The surface this nanobody covers is a patch of strands and loops, where valines, a leucine and a tryptophan lie near the chain's opening methionine and a few charged side chains. It belongs to the BQ5605_C002g01028 protein of Microbotryum. Every structure and outcome we'll discuss is predicted, and none is measured.

Target sequence, possibly a single domain: MELVSKPSRKVVLDKEELSRFVRGSRVKFVRGLGMGEVALVRSGEATWVEAREAVRKGLGGEVVARVG

Starting nanobody: QVQLQESGGGLVQAGGSLRLSCAASGTISGILLTGWYRQAPGKEREFVATIFSNGDTLYADSVKGRFTISRDNAKNTVYLQMNSLKPEDTAVYYCAVLKLSADSRGTADLYWGQGTQVTVSS

Co-folded model of the target and the binder:
């Protein structure tokens, strides 16, 4: 498990950037999501959505963490 | 602040079963996921399984079909049921919690337990 966003450096991706990220492309100096990994995207003050689902919904957001 | 206590480790024969527990206490609102990791001597800590706040689960390929992660919300406890154990499963097992802060800072904090030893003899 790895934090992607930190208080000093948040990683916020728009919908196109997030789409490339989930397909495994490096985006904003962050390595792309691996095949067996899941990423959590912030969807509100205390809520989240899974990154591939966010892409299916046409959403971007802050990438909080990756698991896998 | 979250405190995690693992339990249920021990010595078991190959083919046997164990159930690990991870009890969470303290400020436990806002937990996004609870995961299990393991570390064998001389190796890096590796992912085992995760249960997300929405109930979804994720497993490492090496344990899929043998291990099951579950949660009892009333007890704030996450379990790892380990079946068909192999000598290769021998490791210290750690639980971890990712908690998202409700404040505008949007930070997430990662908490680890102290670990429980699992030893699988052939």
């Amino acid at each position: 498990m790895e934090l992607v966003s930190k208080p000093s450096r948040k990683v916020v991706l728009d919908k196109e950037e997030l789409s490339r990220f989930v397909r495994g492309s490096r985006v904003k100096f962050v390595r792309g999501l691996g095949m067996g990994e899941v990423a959590l995207v912030r969807s509100g003050e205390a809520t989240w959505v899974e990154a591939r689902e966010a892409v299916r919904k046409g959403l971007g957001g802050e990438v909080v963490a990756r698991v896998g | 602040q979250v405190q995690l206590q693992e339990s249920g480790g021990g010595l078991v024969q190959a083919g046997g079963s164990l159930r690990l527990s991870c009890a969470a206490s303290g400020t436990i609102s806002g937990i996004l996921l609870t995961g299990w990791y393991r570390q064998a001597p001389g190796k890096e800590r590796e992912f085992v399984a995760t249960i997300f706040s929405n109930g979804d689960t994720l497993y490492a390929d090496s344990v899929k079909g043998r291990f099951t992660i579950s949660r009892d919300n009333a007890k704030n406890t996450v379990y790892l049921q380990m079946n068909s154990l192999k000598p290769e499963d021998t490791a210290v097992y750690y639980c971890a919690v990712l908690k998202l802060s409700a404040d505008s800072r949007g930070t997430a904090d990662l908490y680890w337990g102290q670990g429980t030893q699992v030893t699988v003899s052939s």

Numbering is sequential along each chain and follows no antibody scheme. Each mutant is compared with the reference, the best design so far.

## Position 107

Our first mutant is Thr107Asp, in CDR3, and it is predicted to enhance affinity. Threonine rests against the target's Pro7. Aspartate keeps that contact and adds a salt bridge to target Lys10. The charge pairing probably explains the gain, even though binder Leu32 loses touch with target Trp48. This mutant becomes the reference.

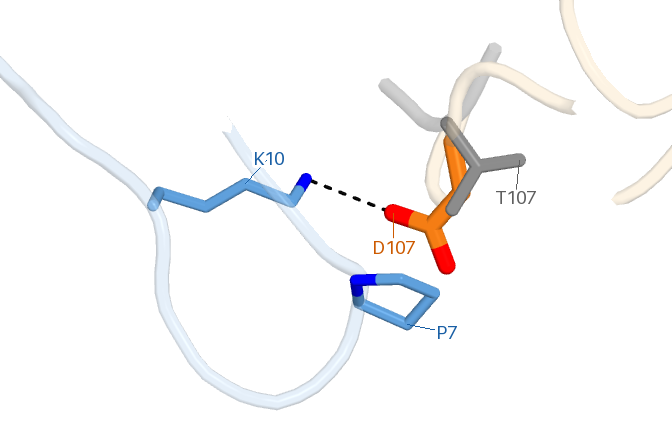
Thr107Asp beside target Pro7 and Lys10, with the old side chain gray, the new one orange and target residues blue. Here and below, any dashes link polar atoms that lie close in one sampled model; the text goes by what most predictions agree on, which may be fewer bonds.

## Position 52

With Phe52Leu, in CDR2, the nanobody is expected to bind more weakly than the reference. Phenylalanine spans the target's Val38, Leu40 and Trp48, while leucine reaches only Trp48. Binder Leu32 regains its contact with that tryptophan, but apparently cannot replace a broad ring covering the hydrophobic strands. We keep phenylalanine.

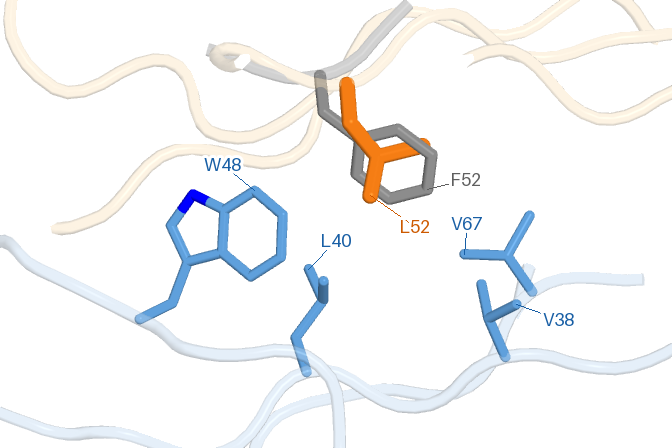
Phe52Leu with target Val38, Leu40, Trp48 and Val67.

## Positions 33 and 104

The short version for Leu33Tyr+Ser104Asn: far worse predicted binding. In the reference, Leu33 of CDR1 sits against target Met1 and Leu40, while Ser104 of CDR3 makes no lasting contact. The mutant cannot be placed reliably on the target, so we drop it. A bulky tyrosine may crowd that hydrophobic spot, though neither swap is tested alone.

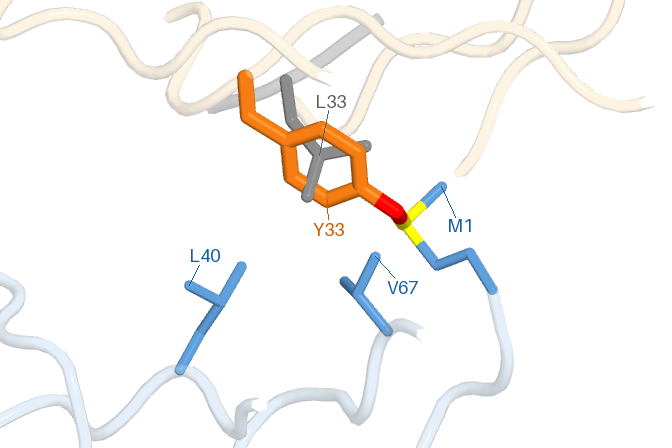
Leu33Tyr with target Met1, Leu40 and Val67.

## Position 58

The Leu58Asn mutant loses predicted affinity. This CDR2 leucine lies against the target's Val38 and Val67, whereas asparagine only grazes Gly36 and Val38. A polar amide is presumably a poor partner for valines, and leucine stays.

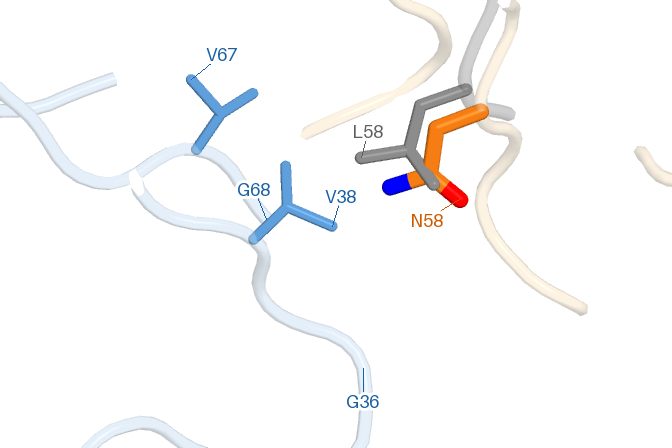
Leu58Asn with target Gly36, Val38, Val67 and Gly68.

## Positions 58 and 107

The mutant Leu58Glu+Asp107Thr is predicted to reduce affinity sharply. It puts a charge where leucine meets target Val38 and Val67, and removes the aspartate that pairs with target Lys10. No trustworthy binding arrangement emerges. Both swaps plausibly hurt, but we cannot divide the cost, and neither is kept.

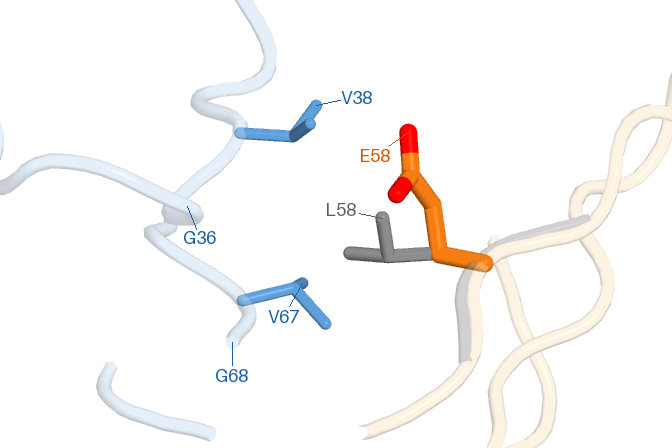
Leu58Glu laid onto the earlier design's pose, with target Gly36, Val38, Val67 and Gly68.

## Position 110

With Leu110Val, in CDR3, the nanobody is computed to bind more strongly than the reference. Leucine contacts target Met1, and valine contacts both Met1 and Leu3. Binder Leu98 also picks up target Ala65, so the shorter side chain may let the loop settle closer. Valine joins Asp107 in the new reference.

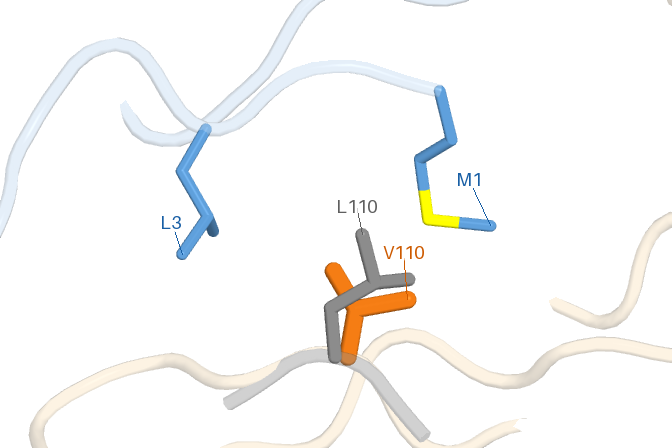
Leu110Val with target Met1 and Leu3.

## Position 53

In brief, Ser53Gly gives far worse predicted binding. This CDR2 serine hydrogen-bonds to target Trp48, and glycine holds no stable contact. Binder Phe52 and Asn54 also lose the tryptophan, although binder Leu100 now reaches it. The serine seems to position its whole loop against the ring, and we retain it.

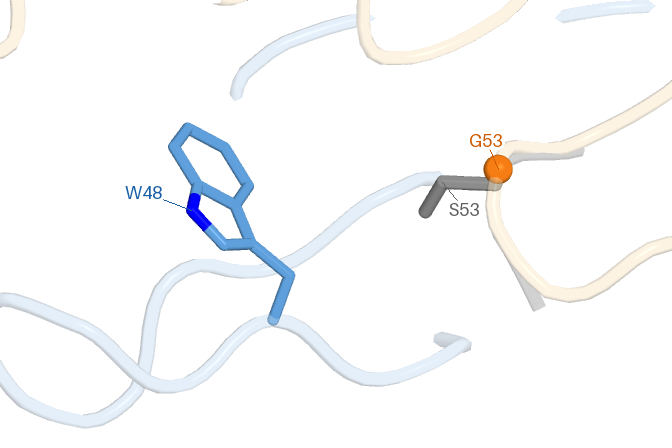
Ser53Gly with target Trp48.

## Position 50

The Thr50Ser mutant roughly keeps its predicted affinity. In CDR2, threonine leans on target Val67, which serine, lacking the methyl group, only brushes. Binder Leu33 and Phe52 now reach that valine, perhaps compensating, while binder Leu98 loses target Met1. The reference is unchanged.

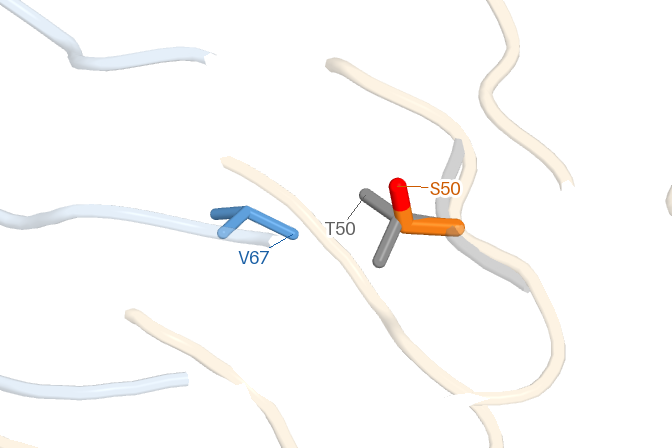
Thr50Ser with target Val67.

## Positions 100 and 108

For Leu100Ala+Ala108Val, both in CDR3, the prediction is a large drop in affinity. Leu100 skims the target's Arg42, Glu45 and Ala46, and Ala108 skims its Leu3, Arg42 and Val64. After the swaps, Ala100 sits against target Trp48 and Val108 against target Val64. But binder Phe52, Ser53 and Asn54 all lose their hold on Trp48, which probably outweighs the new contacts. We cannot blame either swap alone, and both are discarded.

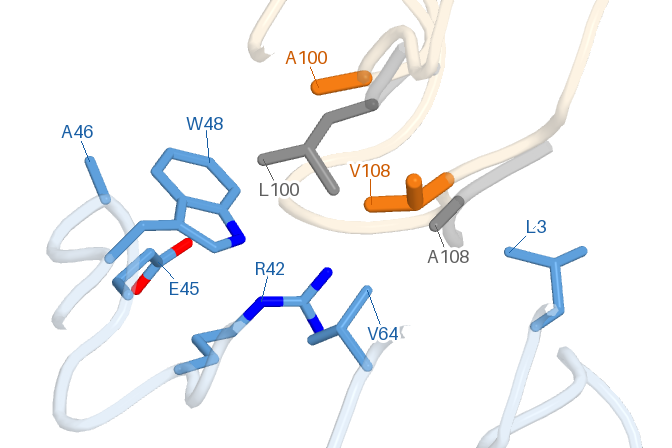
Leu100Ala+Ala108Val with target Leu3, Arg42, Glu45, Ala46, Trp48 and Val64.

## Positions 100 and 105

With Leu100Trp+Arg105Gly, also in CDR3, modelled binding is stronger than the reference's. Where leucine hardly reaches the surface, tryptophan lies across target Arg42, Ala46, Thr47 and Val64, and hydrogen-bonds to the Ala46 backbone. Binder Arg105 has a backbone hydrogen bond to target Arg42; glycine gives that up and only grazes the area. The broad indole looks like the source of the gain, but glycine's flexibility could also help. Both swaps enter the reference.

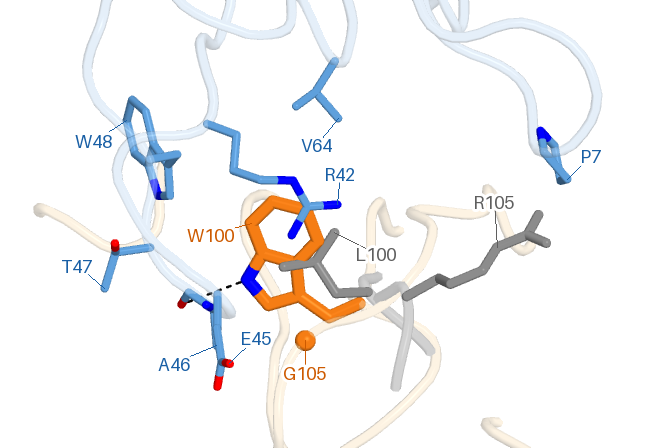
Leu100Trp+Arg105Gly with target residues including Arg42, Ala46, Thr47 and Val64.

## Position 103

The short version for Asp103Ile: little predicted change. Charged or hydrophobic, this CDR3 residue merely brushes target Ala46, so it probably sits too far out for its chemistry to count. Aspartate stays.

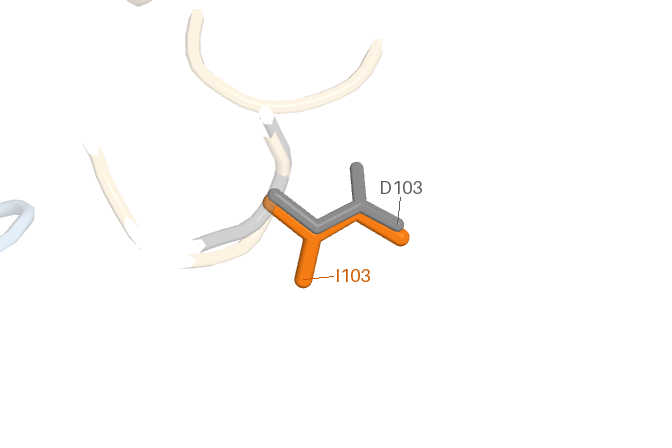
Asp103Ile, with no target residue near enough to draw.

## Position 54

The Asn54Thr mutant holds about the same computed affinity. Both of these small polar side chains rest against target Trp48, suggesting that either can do this job in CDR2. We stay with asparagine.

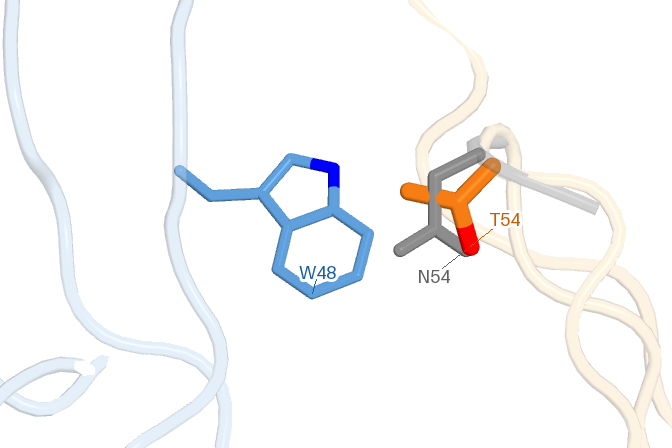
Asn54Thr with target Trp48.

## Position 98

The mutant Leu98Ile, in CDR3, is predicted to be about neutral for affinity. Leucine contacts target Met1 and Ala65, while isoleucine contacts Met1 and Leu3, and binder Ala96 now reaches that methionine too. It looks like an even trade of hydrophobic contacts, and the reference stands.

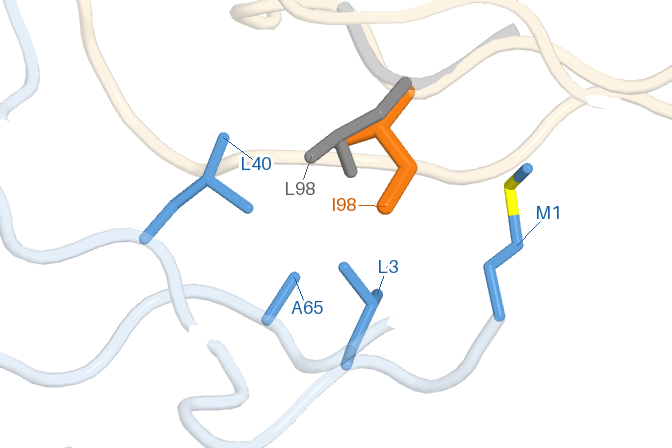
Leu98Ile with target Met1, Leu3, Leu40 and Ala65.

## Position 108

With Ala108Gly, the nanobody is expected to bind far more weakly than the reference. Alanine only lightly touches target Leu3 and Val64, and glycine just Leu3. Elsewhere, binder Leu32 loses target Trp48, and binder Leu98 loses target Ala65. The local contacts hardly explain so large a drop, though glycine may loosen CDR3. Alanine remains.

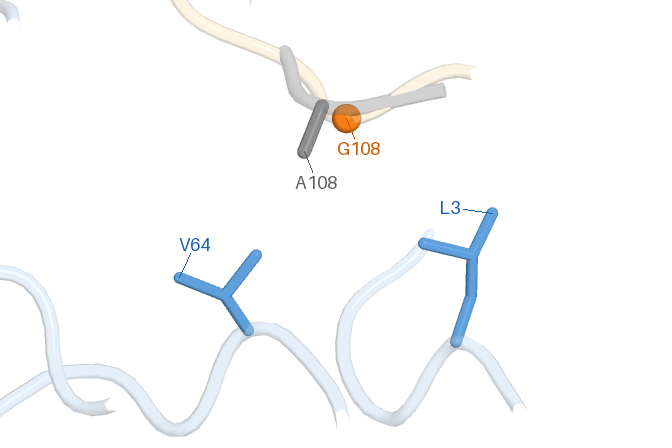
Ala108Gly with target Leu3 and Val64.

## Position 97

In brief, Val97Ile leaves predicted binding much as it is. Either residue at this CDR3 position only skims target Met1, so the extra carbon apparently finds nothing to engage. We keep valine.

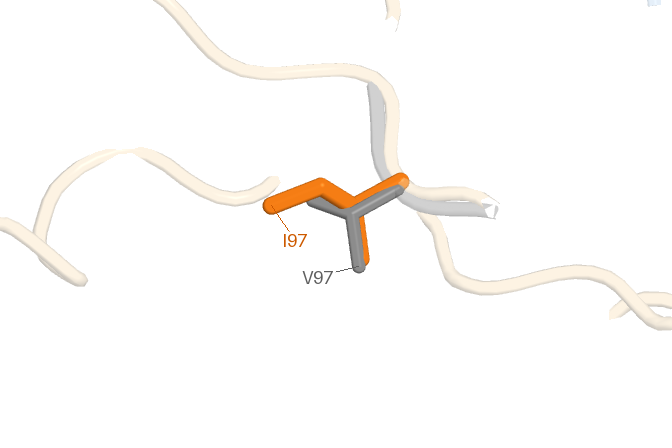
Val97Ile, with no target residue near enough to draw.

## Positions 53 and 108

The Ser53Leu+Ala108Trp mutant loses a great deal of predicted affinity. Tryptophan replaces alanine's light touch with packing against target Ala46 and Val64, and binder Asp107 gains a salt bridge to target Arg42. But leucine forfeits serine's hydrogen bond to target Trp48 and finds no lasting contact. Binder Leu32 and Leu33 also lose target Leu40, and binder Phe47 loses target Val67. The result echoes Ser53Gly, although the bulky tryptophan may contribute. Neither swap is kept.

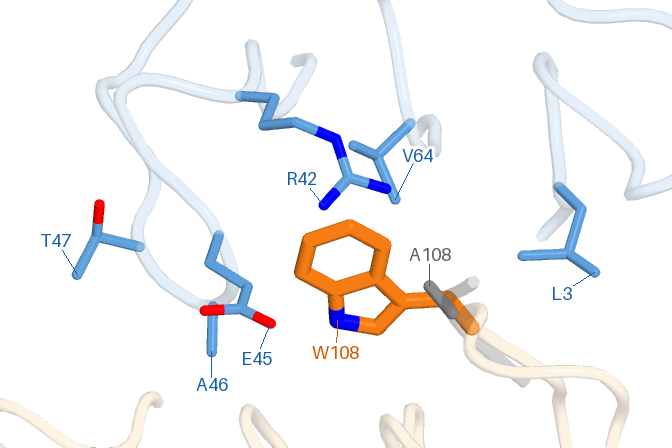
Ala108Trp with target Leu3, Arg42, Glu45, Ala46, Thr47 and Val64.

## What the target wants

The best design carries Leu100Trp+Arg105Gly+Thr107Asp+Leu110Val. It is predicted to bind far better than the starting nanobody, with a confidently modelled interface.

Final sequence: QVQLQESGGGLVQAGGSLRLSCAASGTISGILLTGWYRQAPGKEREFVATIFSNGDTLYADSVKGRFTISRDNAKNTVYLQMNSLKPEDTAVYYCAVLKWSADSGGDADVYWGQGTQVTVSS

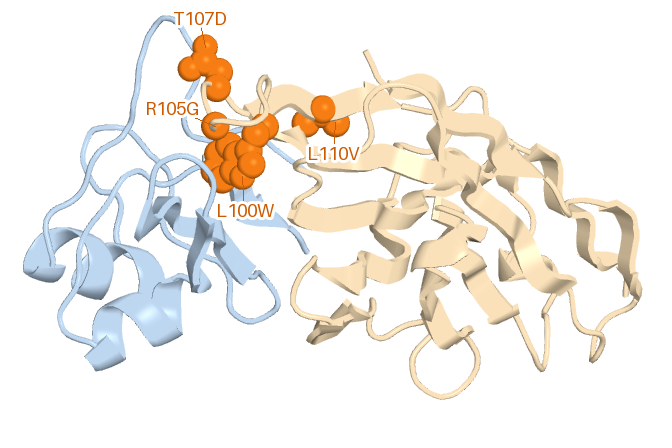
The whole final complex, with the target pale blue, the binder pale orange and the side chains that differ from the start as orange spheres.

The predictions favor hydrophobic cover over the target's strands: an aromatic ring at binder position 52 across Val38, Leu40 and Trp48, and leucine at 58 against Val38 and Val67. They also favor serine at 53, hydrogen-bonding to target Trp48. Around target Met1 sit the binder's aliphatic residues 33, 98 and 110, with compact valine preferred at 110, along with the untested framework Tyr37.

In CDR3, they favor aspartate at 107 facing target Lys10, tryptophan at 100 together with glycine at 105, and alanine at 108. Binder positions 50, 54, 97, 98 and 103 tolerate the swaps tried, without clear benefit.

They argue against polar or charged residues at 58, shrinking the ring at 52 to leucine, and glycine at 108. Tyrosine at 33 and larger residues at 108 are suspect, though seen only in paired swaps. Finally, they disfavor new contacts that come at the cost of CDR2's hold on the target's Trp48.